# Designing a nanobody against a putative secreted protein from Salmonella

The target is a putative secreted protein from Salmonella enterica, possibly just one domain of it.

Target sequence: MTWKQVNYNIQLADNNKDIVVTSVQKTDKLARSIYVMARMTVSGDSIIKKKNNSLIEIAAKKFESRDRELNQVWKSLPASARTALKQEQRVWVTKKEQQCGKLSDAKSEAIPAEKRISIYKCQLEMTIARTAYLDGSE

The site combines a largely nonpolar helical stretch, target S76 to E88, with the chain's acidic end, A132 to E138.

Starting nanobody: EVQLQASGGGLVQPGGSLRLSCAASGIPSVLWVASWYRQAPGKQREVVATIDIRDSTEYQDSVEGRFTISRDMAKNTVYLQMNSLKPEDTAVYFCNARRKRRPALDYWGQGTQVTVSS

Numbering runs sequentially along each chain. Nothing here has been assayed: structures and effects on binding all come from a model. Each variant is compared with the baseline, the best design so far.

## L31R and D55I

What happens when the nanobody takes L31R and D55I? The predicted effect is negative. In CDR1, L31 lies against target L85, Y133 and L134, while D55 in CDR2 only grazes target P78 and S80. The variant cannot be placed reliably, perhaps because a charged arginine suits that nonpolar patch poorly.

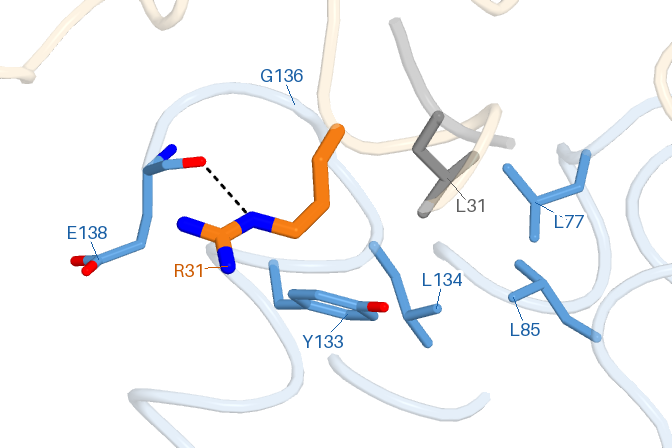
L31R near target L77, L85, Y133 and L134, with the old side chain gray, the new one orange and target residues blue. Here and below, any dashes link polar atoms that lie close in one sampled model; the text goes by what most predictions agree on, which may be fewer bonds.

## D55L and K100Q

How do D55L and K100Q fare? The pair is favored by the calculation and becomes the baseline. L55 rests on target P78, plausibly a better partner for leucine than for aspartate. In CDR3, Q100 keeps the lysine's contact with target G136 and adds a backbone hydrogen bond to it.

Elsewhere, binder P28, V30 and R99 gain contacts with target L85, A81 and G136, respectively. Binder S29 lets go of target Y133, and binder R54 loses its salt bridge to target D135. Neither substitution can be credited alone.

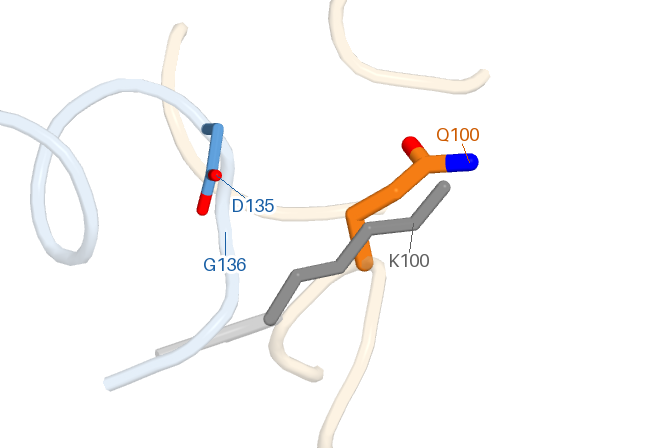
K100Q beside target D135 and G136, with the old binder laid onto the new pose.

## V30P, Q100K and A104S

What comes of V30P, Q100K and A104S? The set is computed to be strongly unfavorable, leaving no dependable pose. Baseline V30 touches target A81 and L85, Q100 bonds to target G136, and A104 has no steady partner. Since the starting design accommodates K100, proline distorting CDR1 is a likelier cause.

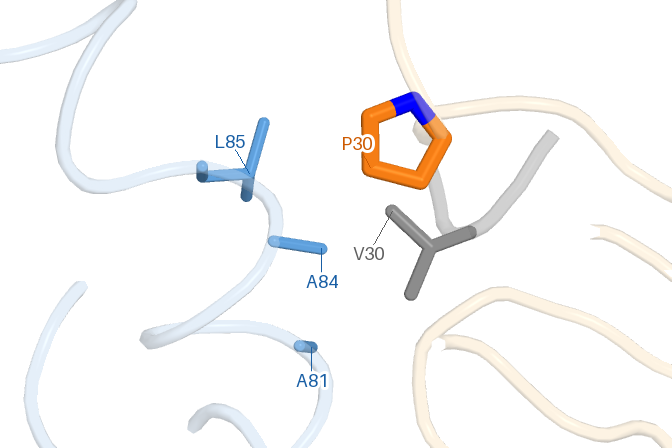
V30P beside target A81, A84 and L85.

## I53V and R102Q

How does the model judge I53V with R102Q? The calculation disfavors them. In CDR2, the shorter valine gives up isoleucine's contact with target D135 and merely brushes target P78. In CDR3, Q102 retains arginine's hydrogen bond to the backbone of target S137 but loses the packing there. Binder P28 gains contact with target Y133, apparently too little to compensate.

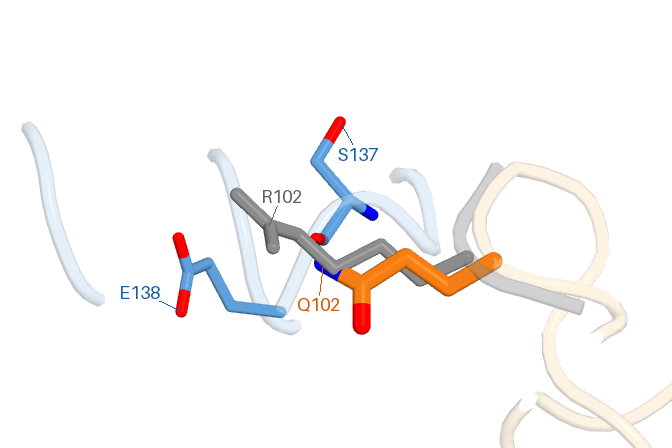
R102Q beside target S137 and E138.

## L31D, L55M and R99Y

Where do L31D, L55M and R99Y lead? Their predicted effect is strongly negative, and the binding position becomes uncertain. L31 now nestles among target L77, L85, Y133 and L134, where aspartate would probably be costly to bury. The variant also replaces L55, which meets target P78, and CDR3's R99, which hydrogen-bonds to the backbone of target Y133 and E138. Any of the three could contribute.

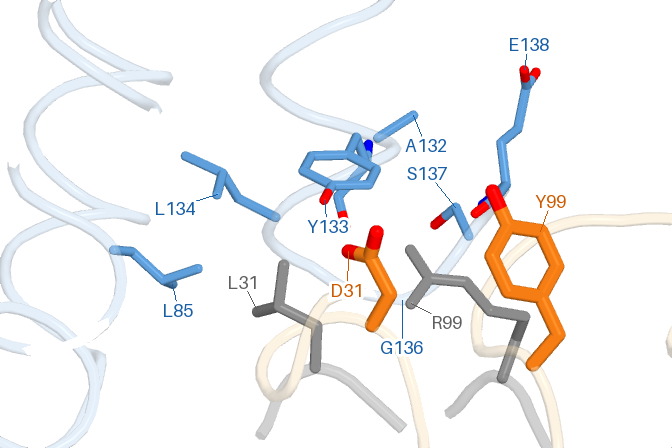
R99Y and L31D near target L85, Y133, L134 and E138, with the variant laid onto the earlier design's pose.

## R54Y and R98A

What about R54Y together with R98A? This variant is strongly favored by the calculation and is the new baseline. In CDR2, arginine's hydrogen bond to target S76 gives way to tyrosine packing against that residue. CDR3 position 98 has no steady contact before or after, while binder R101 shifts its packing from target S137 to D135. The ring may fit the surface better, though alanine could also help indirectly by reshaping CDR3.

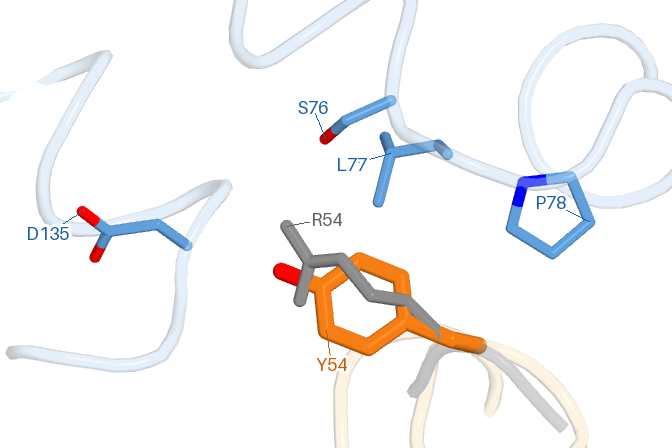
R54Y beside target S76, L77, P78 and D135.

## L31S, Y54A and L105F

What follows from L31S, Y54A and L105F? They are computed to be highly unfavorable, with no trustworthy placement. Serine and alanine probably leave gaps where L31 fills the target's nonpolar patch and Y54 covers target S76. L105, in CDR3, only skims target E138, so its part is unclear.

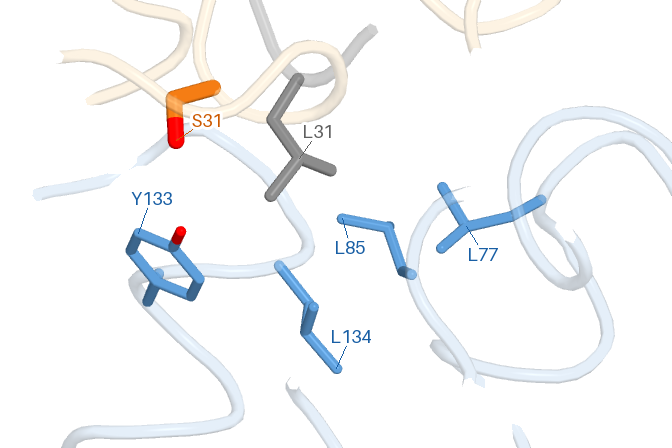
L31S among target L77, L85, Y133 and L134, with the variant laid onto the earlier design's pose.

## R101S and R102K

How does CDR3 respond to R101S and R102K? The predicted effect is sharply negative, and no reliable complex emerges. Baseline R101 forms a salt bridge with target D135 and a backbone hydrogen bond with target G136; R102 touches target S137 and pairs with E138. Lysine keeps a positive charge but serine does not, making the loss of the D135 bridge a plausible cause.

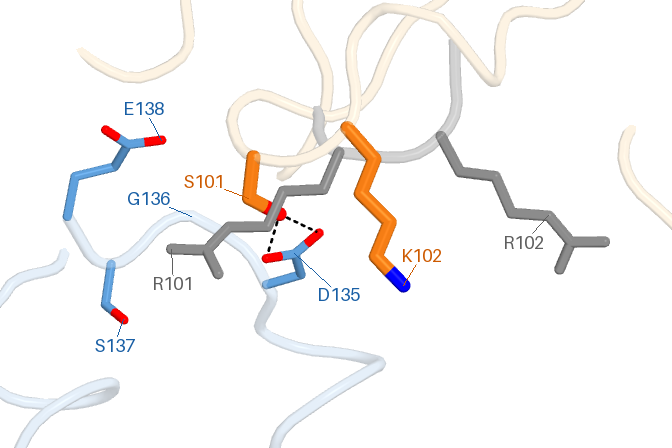
R101S and R102K beside target D135 through E138.

## L55E and R99Y

What is the result of L55E with R99Y? The calculation heavily disfavors the pair and cannot settle on a pose. Glutamate brings charge to where leucine meets target P78. Tyrosine is unlikely to reproduce R99's hydrogen bonds to the backbone of target Y133 and E138. Either could explain the drop.

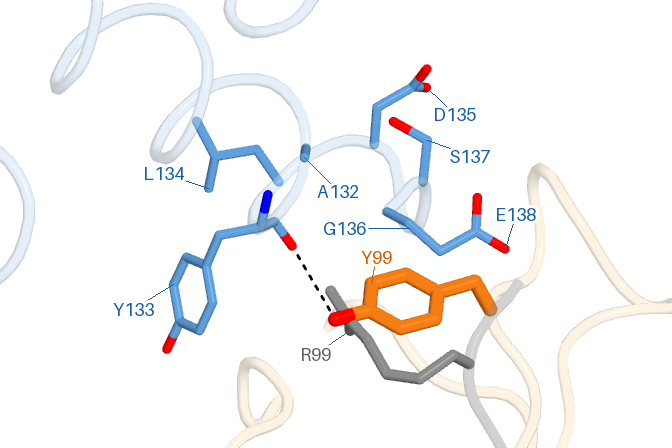
R99Y beside target A132 through E138.

## L31Y and Y54I

What do L31Y and Y54I do? Together they are computed to be very unfavorable, and the model loses confidence in the complex. Tyrosine may be too bulky for leucine's place among target L77, L85, Y133 and L134, while isoleucine lacks the flat ring that Y54 lays against target S76.

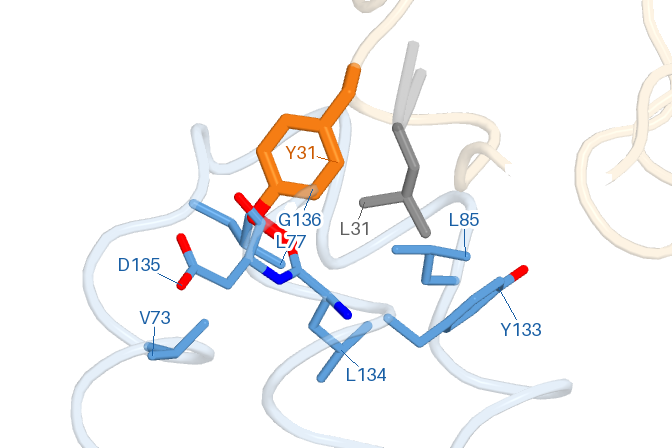
L31Y among target L77, L85, Y133 and L134.

## W32F, R101K and P103K

How do W32F, R101K and P103K compare with the baseline? The predicted effect is positive, and all three carry forward. K101 preserves arginine's salt bridge to target D135 and backbone bond to target G136, and adds contact with target S137. This suggests that positive charge matters here more than arginine itself. Positions 32 in CDR1 and 103 in CDR3 have no steady partners before or after, so contacts cannot reveal their share.

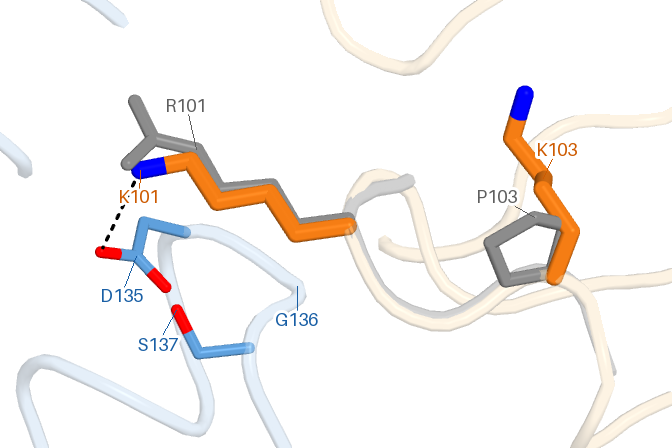
R101K and P103K near target D135, G136 and S137.

## Y54W and R99P

What happens with Y54W and R99P? Both together are strongly disfavored by the calculation, which finds no convincing pose. Proline cannot donate the hydrogen bonds R99 makes to target Y133 and E138, and may bend CDR3. Tryptophan could also crowd target S76, where tyrosine fits.

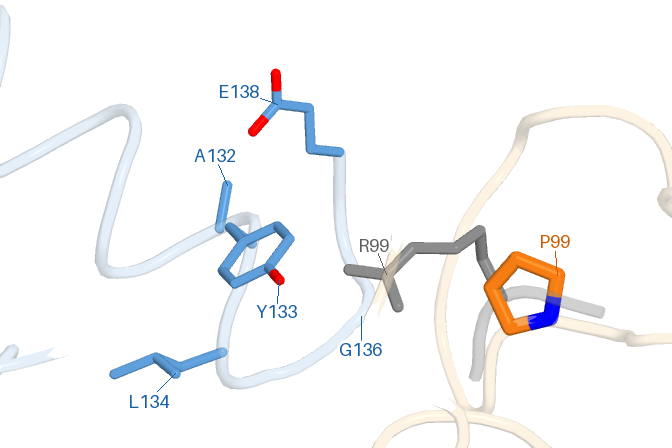
R99P near target Y133, G136 and E138.

## L31F, Y54F and K101R

Where do L31F, Y54F and K101R leave the design? The predicted effect is large and negative, with the pose unresolved. R101 has already paired with target D135 in an earlier baseline, and Y54F removes only a hydroxyl from the ring beside target S76. Suspicion therefore falls on F31, which may not fit the target's nonpolar patch despite being hydrophobic.

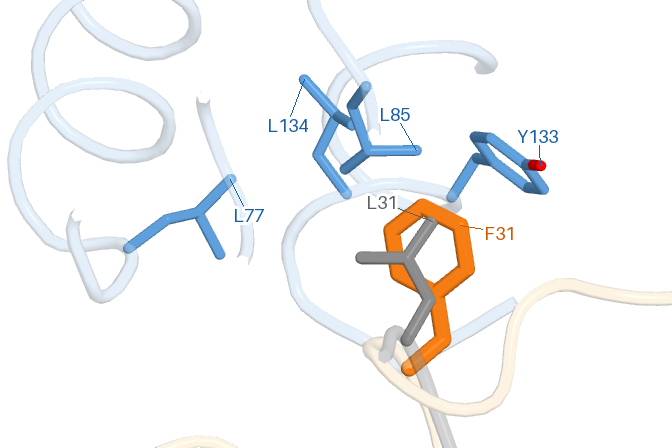
L31F among target L77, L85, Y133 and L134.

## P28F and L55I

How do P28F and L55I turn out? The combination is computed to be markedly unfavorable and yields no secure placement. In CDR1, P28 sits lightly against target L85, E88 and Y133, and replacing it may loosen the loop. Isoleucine branches closer to the backbone than leucine and may meet target P78 less well. The contacts do not single out a cause.

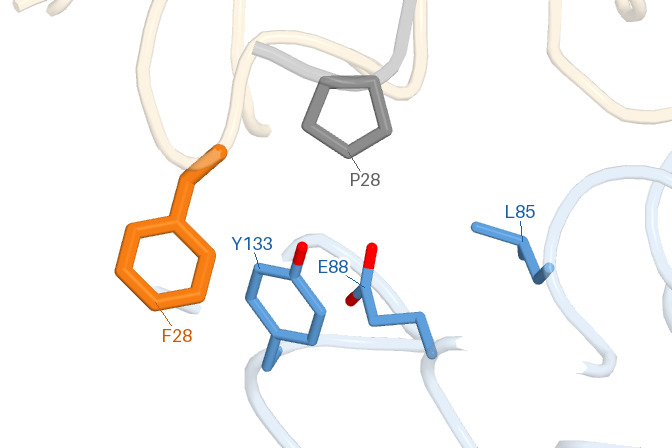
P28F near target L85, E88 and Y133, with the variant laid onto the earlier design's pose.

## P28Y and Y54F

What does P28Y do alongside Y54F? The calculation disfavors this variant. Y28 presses against target L85 and E88 more fully than proline does, and F54 keeps tyrosine's contact with target S76. These contacts do not explain the decline; losing proline's rigidity or the hydroxyl at position 54 might.

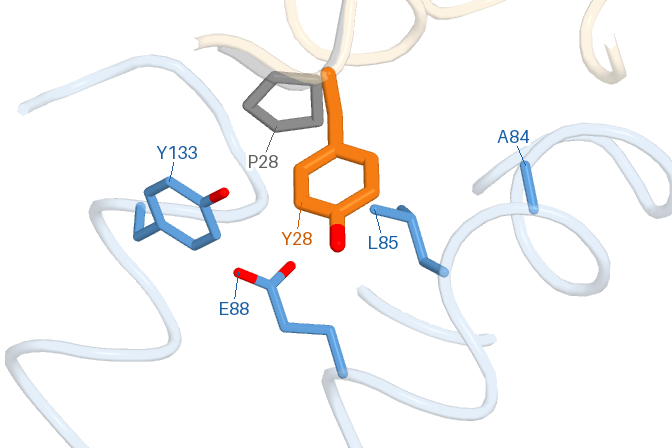
P28Y beside target A84, L85, E88 and Y133.

## The final design

The best design carries W32F, R54Y, D55L, R98A, K100Q, R101K and P103K. The calculation strongly favors it over the start and models its interface with confidence.

Final sequence: EVQLQASGGGLVQPGGSLRLSCAASGIPSVLFVASWYRQAPGKQREVVATIDIYLSTEYQDSVEGRFTISRDMAKNTVYLQMNSLKPEDTAVYFCNAARQKRKALDYWGQGTQVTVSS

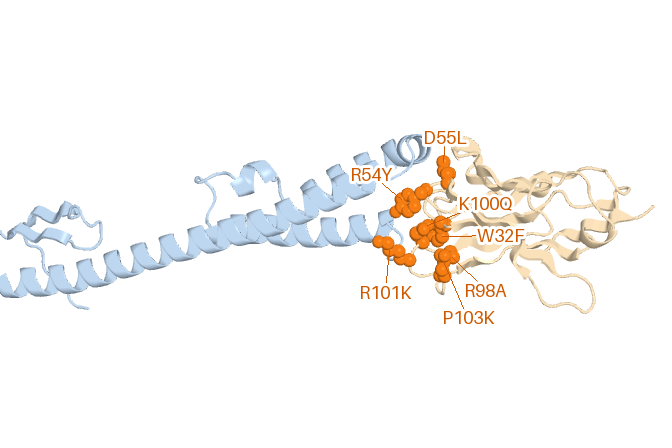
The whole final complex, with the target pale blue, the binder pale orange and side chains that differ from the start as orange spheres.

## What this target wants

On the helical side, the predictions favor compact nonpolar residues: binder V30 against target A81 and L85, and binder L31 among target L77, L85, Y133 and L134. In CDR2 they favor I53 against target D135, Y54 on target S76 and L55 on target P78. Framework M73 adds contact with target S80.

At the target's acidic end, they favor long, positive CDR3 side chains: R99 for backbone hydrogen bonds to target Y133 and E138, K101 for the salt bridge to target D135, and R102 against target S137.

The predictions argue against charged, small polar or aromatic replacements for binder L31, proline at 30 or 99, aromatics at 28 or 99, acids at 55, and removing the charge at 101. Because every variant combines substitutions, these position-by-position preferences remain inferences.